A tyrosine on a surface loop stands out in this site on an exonuclease from Fusobacteriaceae, with a phenylalanine and an arginine on another loop nearby. Facing them is a 94-residue minibinder that presents two helices. All structures and shifts in binding described here come from computation, not experiment.

Target: MKLLYLDTETTGLTDNSAIVQIAGAIEIDNEVVEWFNIRCKPHNGADISESALKTIGFTVEELNKEQEPEEALKELEKIFSKYVDRYDKNDKLVMICHNYPFDFRMLYNFYNRLNNRFMGSFIDFKLNVCTLNLVKSLQVMGILPVLENNRLETWCKHFNVSLENAHDALEDIRATREVYKNIAKVLEKAK

Starting binder: GKKKITKKQLHEVLEQFEEKLFQEIDKLEEEEGKKKDWSGGKNEEGLNVNIEFEFEVDGEKYTIELSANIRSLEDIIDMMYEARSALEEIFEVQ

The predicted pose of the binder on its target:
Amino acid sequence: MKLLYLDTETTGLTDNSAIVQIAGAIEIDNEVVEWFNIRCKPHNGADISESALKTIGFTVEELNKEQEPEEALKELEKIFSKYVDRYDKNDKLVMICHNYPFDFRMLYNFYNRLNNRFMGSFIDFKLNVCTLNLVKSLQVMGILPVLENNRLETWCKHFNVSLENAHDALEDIRATREVYKNIAKVLEKAK
Amino acid sequence: GKKKITKKQLHEVLEQFEEKLFQEIDKLEEEEGKKKDWSGGKNEEGLNVNIEFEFEVDGEKYTIELSANIRSLEDIIDMMYEARSALEEIFEVQ
Repeated sequence: MKLLYLDTETTGLTDNSAIVQIAGAIEIDNEVVEWFNIRCKPHNGADISESALKTIGFTVEELNKEQEPEEALKELEKIFSKYVDRYDKNDKLVMICHNYPFDFRMLYNFYNRLNNRFMGSFIDFKLNVCTLNLVKSLQVMGILPVLENNRLETWCKHFNVSLENAHDALEDIRATREVYKNIAKVLEKAK
Repeated sequence: GKKKITKKQLHEVLEQFEEKLFQEIDKLEEEEGKKKDWSGGKNEEGLNVNIEFEFEVDGEKYTIELSANIRSLEDIIDMMYEARSALEEIFEVQ
């Protein structure tokens, strides 16, 4: 199974919020074979929230110096094409995110705005892992403890996963992968 | 036996089919006067797409014909998989 750990940085939480960064890692046979961090400017007419910009640490001026969204998507699909035969229905990336519904929706809207109908050729729409939902489900089942909150940083502390640069998108991807691997170990032991 | 082609040749033909498929979808949307939102799930009526696709491999001409009612992004992608299957009935892919 080919795994895609993915995180988006956006200008807000609405359907017209812009993606300005797509970071991720591709794992095949338990090894990360690709790390990527792709930036782009907001799409024209995007909803831009000042609180969102403060959270992601960019000004609009800084973001407007980045490449166009079209070029960012080309770069992303060039990376995916190294590892996925887009014409093989059984050869797809399974997304893993700490908040999958959000990142999937943002990426899906990004593809649609660019009139690209082939997201599903690379990314499996039926299978995913949302580590946030996974830990909540396992807390209800009594398999994982209830913590102060379910933020990635909190679960990193619980599993002794370092997260020294919390504002580094690639560090967040590495941490998400480690947390997921630790959850998988907990589930294997509980069998 | 079937003529042998490389995976690269297969992909080149499928890229041409993909372009033809988008052209047909855009044409049909224009004829209906509405651009469909493929991202939000199945469309109520869909589009009836019929493609007669001519292509060339190693100087030889071939044709495949595909038809589908397209209601969603999944149906569009499925038509690409049907095209691959049709090519694999003609060619042995190495």

That tyrosine is the target's Y87, surrounded at the start by binder residues including H11, L14, M80, Y81 and R84. The binder's first helix also runs past the target's F118 and R117. Each round edits the template, meaning the best design so far.

## Round 1: Two acids

What do E18L and D26E do on the first helix?

Prediction: The design binds more tightly and becomes the template. Binder E18 forms a salt bridge with target R86 and a hydrogen bond to Y87, while leucine keeps only the contact with F118. Binder position 26 loses its salt bridge to target R117, and binder L21 now meets F118. A nonpolar neighbor may suit that aromatic ring, but neither edit is tested alone.

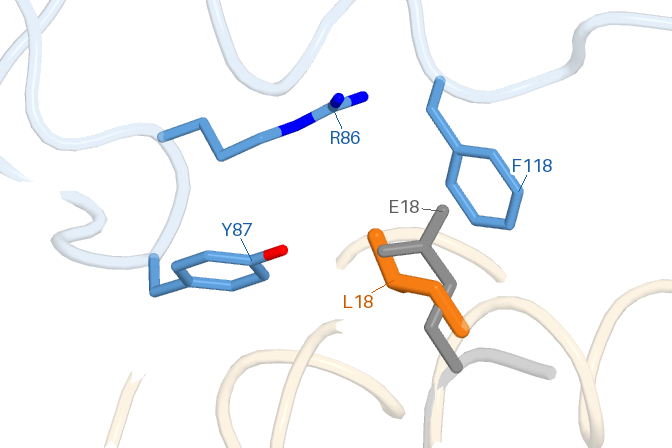
E18L, with the old side chain in gray, the new one in orange, and target R86, Y87 and F118 in blue. Dashes in these pictures mark polar contacts in a single prediction; some don't hold up in repeat predictions, and the text doesn't count them.

## Round 2: Rings and a loop

How do L14F, G40D and Y81A fare together?

Prediction: Binding is far weaker, so the template stays. In the template, binder L14 rests against target Y87, and binder G40 grazes target Y108. Binder Y81 lies along target Y87, D88 and K89 and hydrogen-bonds to K92. Removing so connected a ring is a plausible cost, but the variant cannot be placed reliably on the target, leaving its contacts unknown.

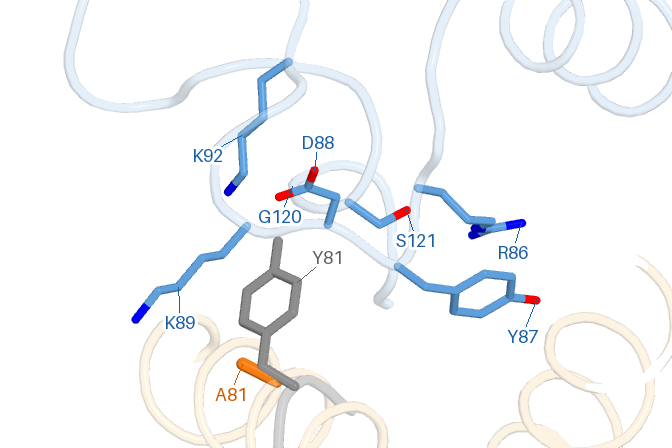
Y81A, with the variant overlaid on the earlier design's pose, near target Y87, D88, K89 and K92.

## Round 3: The second helix

What follows from L73F and E74D?

Prediction: This pair binds more weakly and is dropped. Binder F73 keeps leucine's contacts with target Y108 and R117 and adds F125, while either acid at binder position 74 only skims the target. The contacts offer no clear reason for the loss.

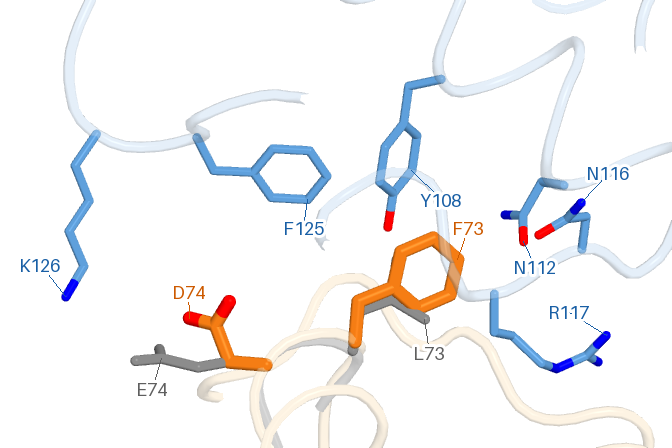
L73F and E74D beside target Y108, R117, F125 and K126.

## Round 4: Along the first helix

What about E15M, L18W and K35Q?

Prediction: Weaker binding leaves the template in place. Binder position 15 remains at the fringe of target Y87, and tryptophan at 18 meets target F118 just as leucine does. Binder Q35 loses lysine's hydrogen bond to target N115, though it also removes a positive charge near R117. The lost bond or the larger ring could be responsible.

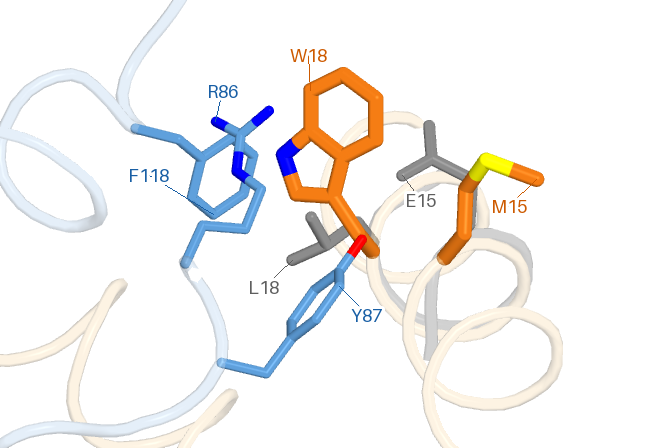
L18W and E15M with target R86, Y87 and F118.

## Round 5: A single lysine

Does K36I make a difference?

Prediction: It binds more weakly and is set aside. Neither side chain has a lasting contact with the target, yet binder H11, L21 and K35 lose contacts with target D85, F118 and N115, respectively. The effect appears indirect, perhaps because branched isoleucine suits the helix less well.

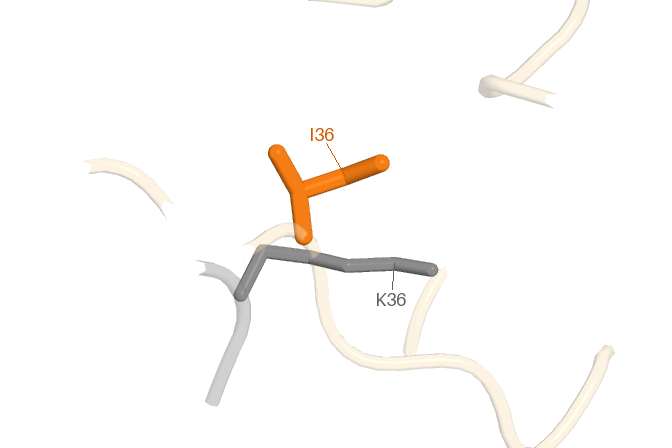
K36I, with no target residue near enough to draw.

## Round 6: Two amides and a valine

What happens with F22N, E26N and I76V?

Prediction: The trio binds more tightly, giving a new template. Binder F22 simply leans on target N115 and F118. Asparagine keeps the F118 contact while hydrogen-bonding to R117 and the backbone of N115. Binder N26 also bonds to target R117, and the smaller V76 retains F118 but leaves R117. Amides both donate and accept hydrogen bonds, which probably suits this loop, although the credit belongs to the three edits together.

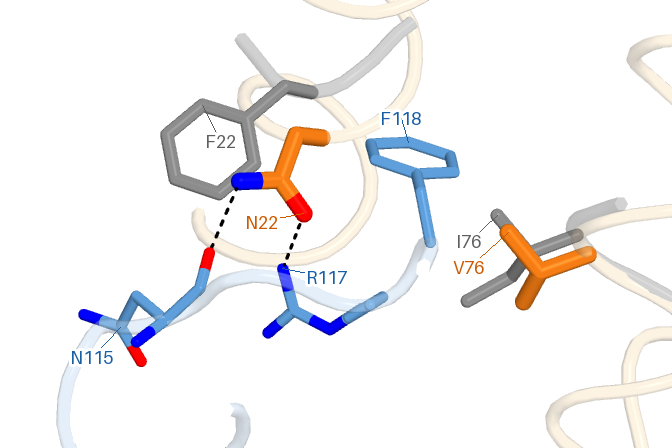
F22N and I76V near target N115, R117 and F118.

## Round 7: Two glutamines

How does the interface take L18Q and M80Q?

Prediction: Binding is about the same, and the template is kept. Binder position 18 loses target Y87 but holds F118, while binder position 80 holds Y87 and trades S121 for F118. Glutamine's carbon stem may provide enough surface for these rings.

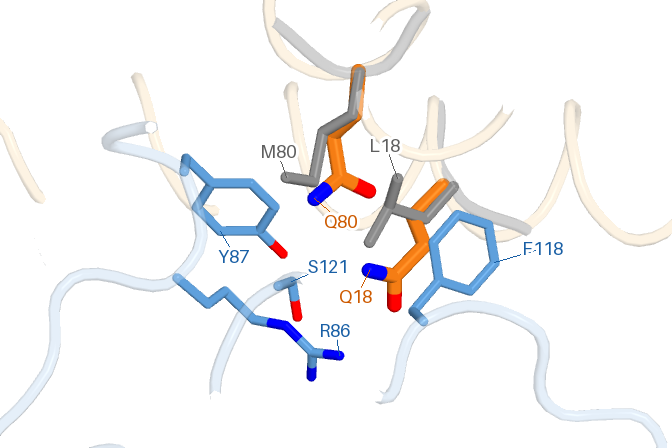
M80Q and L18Q with target R86, Y87, F118 and S121.

## Round 8: Three charges

Where do K35Y, E74N and R84Y lead?

Prediction: Little changes in binding, so none is carried forward. Binder Y84 still touches target Y87 but lacks arginine's salt bridge to D85 and hydrogen bond to the Y87 backbone. Binder Y35 loses the bond to target N115, and binder position 74 stays marginal. Those polar links may be dispensable, or the edits may offset one another.

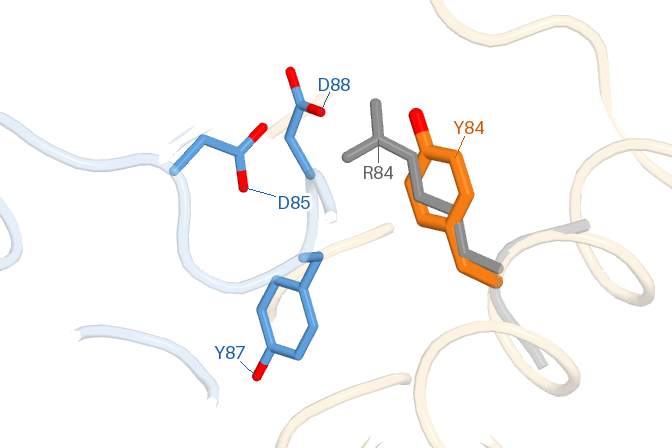
R84Y beside target D85, Y87 and D88.

## Round 9: A charge reversal

What is the effect of E29R and S39H?

Prediction: The variant binds about as tightly as the template, which stays. Binder R29 replaces a salt bridge to target R117 with a neighboring like charge, and binder H39 loses serine's hold on target Y108. Hydrogen bonds from binder N22 and N26 rearrange, possibly compensating.

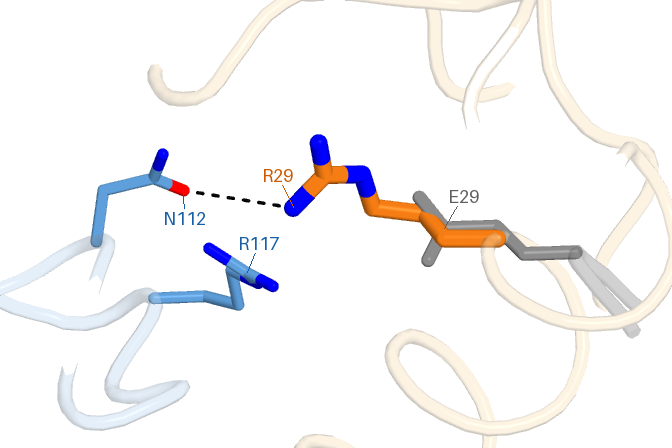
E29R near target N112 and R117.

## Round 10: Both helices

How about L14Y, N26E and E74L?

Prediction: Much weaker binding rules these out. Binder Y14 still contacts target Y87, and binder L74 settles against target F125. Binder E26 touches target N115 but gives up the hydrogen bond to R117, while the salt bridge from binder K7 to target D85 disappears. Both variants with a ring at position 14 fare badly, suggesting crowding, though neither isolates that edit.

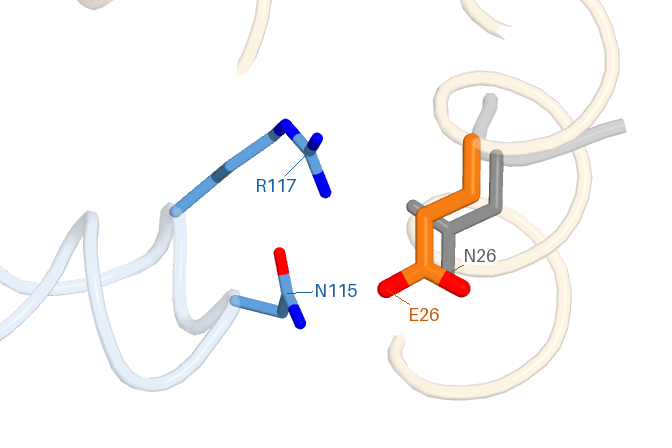
N26E with target N115 and R117.

## Round 11: One carbon

Does I77V matter?

Prediction: Binding is essentially unchanged, and isoleucine stays. Valine reaches the same target residues, F118, G120 and S121, so either branched side chain seems to fill this spot.

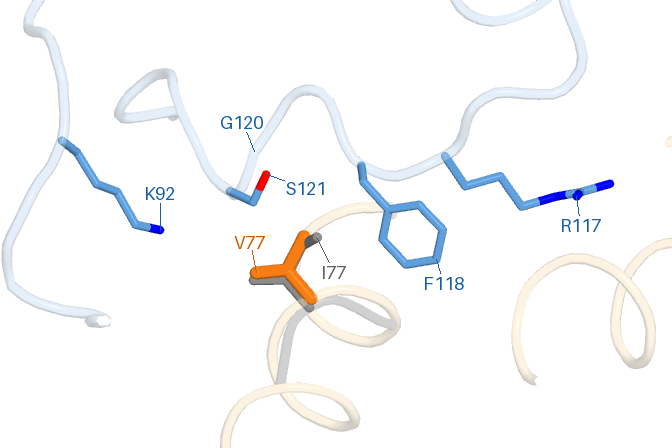
I77V beside target F118, G120 and S121.

## Round 12: Tyrosine to arginine

What does Y81R do on its own?

Prediction: It binds far more weakly and is discarded. Arginine loses the tyrosine's contacts with target Y87 and D88 and its hydrogen bond to K92, and it puts a positive charge against K89. This single edit shows that position 81 matters, probably through both ring shape and charge.

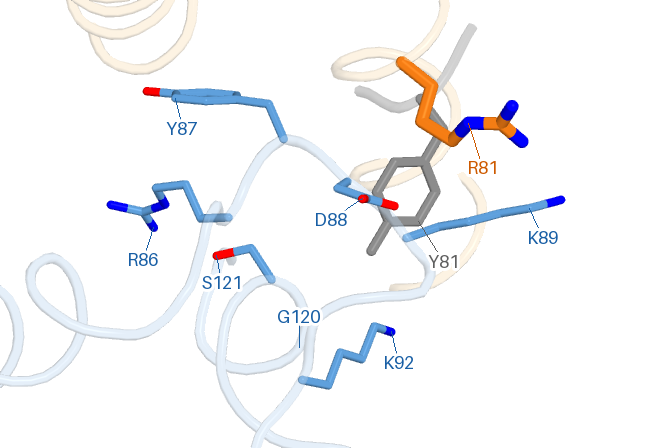
Y81R among target Y87, D88, K89 and K92.

## Round 13: Tryptophan to alanine

And W38A?

Prediction: Tighter binding makes this the template. The backbone hydrogen bond from binder W38 to target Y108 goes, as do binder S39's contacts with Y108, and alanine makes no lasting contact of its own. These losses do not explain the gain. Removing bulk might let the binder settle differently.

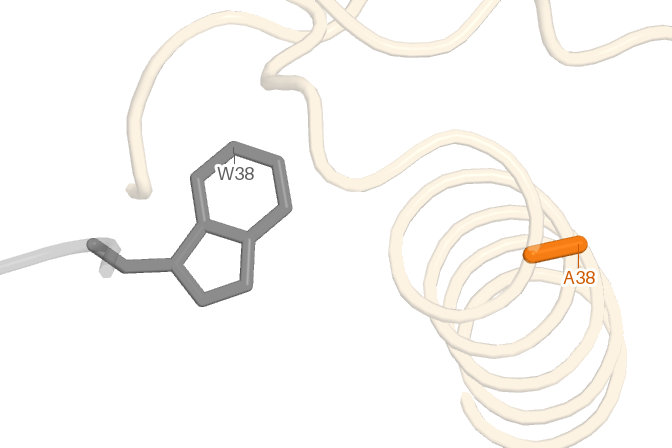
W38A, with the old binder overlaid on the new pose and no target residue near enough to draw.

## Round 14: Positions 11, 73 and 74

What comes of H11L, L73M and E74N?

Prediction: The design binds much more weakly, and the template holds. Binder L11 stays against target Y87 but cannot make histidine's hydrogen bond to D85. Binder M73 adds target F125 to its contacts. In this template binder E74 forms a salt bridge with target K126, which asparagine loses. The missing polar links are plausible causes, but their effects cannot be separated.

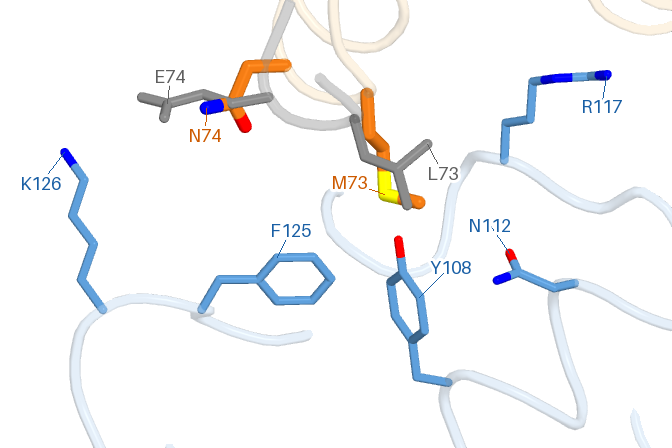
L73M and E74N near target Y108, R117, F125 and K126.

## Round 15: Two asparagines

How do N22I and N26D compare?

Prediction: They bind more weakly and are not kept. Binder I22 retains target F118 but loses the hydrogen bonds to N115 and R117. Binder D26 exchanges its hydrogen bonds for a salt bridge to target R117. Together with round 6, this suggests that the loop prefers the pair of amides.

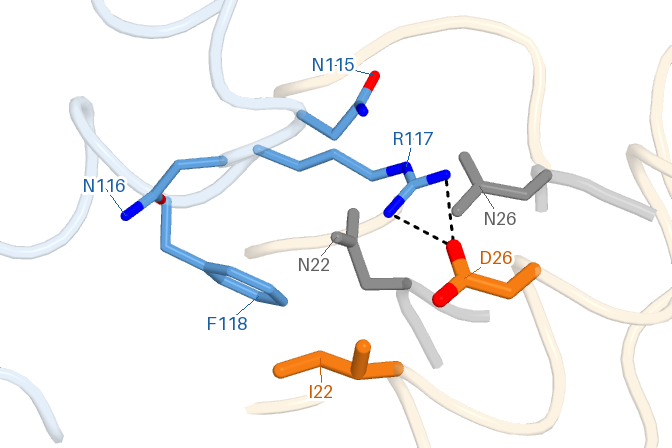
N22I and N26D with target N115, R117 and F118.

## What the target wants

The best design comes from round 13. It carries E18L, F22N, D26N, W38A and I76V relative to the start, and is predicted to bind far more tightly, with a confidently modelled interface.

Final binder: GKKKITKKQLHEVLEQFLEKLNQEINKLEEEEGKKKDASGGKNEEGLNVNIEFEFEVDGEKYTIELSANIRSLEDVIDMMYEARSALEEIFEVQ

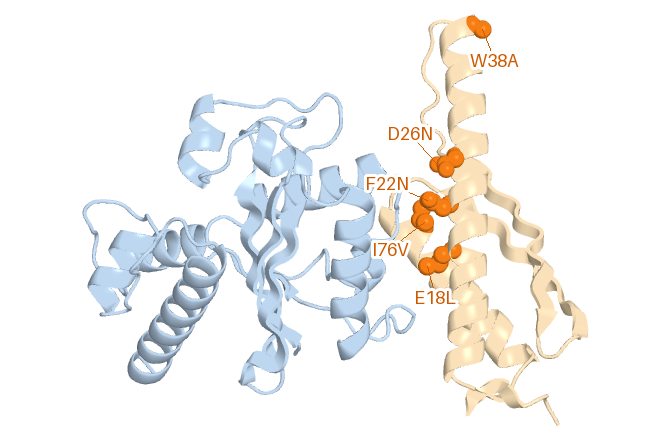
The final complex, with the target in pale blue, the binder in pale orange and side chains that differ from the start as orange spheres.

Around target Y87, the predictions favor tyrosine at binder position 81, supported by L14, M80 and a hydrogen-bonding H11. Against target F118, they favor modest nonpolar side chains at binder positions 18, 21, 76 and 77. For target N115 and R117, they favor asparagines at binder positions 22 and 26. Binder position 38 does better small, and the best design keeps leucine at 73 and an acid at 74.

Valine at 77 and paired glutamines at 18 and 80 appear tolerated, as do the combinations that remove salt bridges at 29 or 84. The clearest things to avoid in the binder are arginine at 81 and isoleucine at 36. Large rings at 14, 18 and 73 also accompany weaker predicted binding, though always alongside other edits.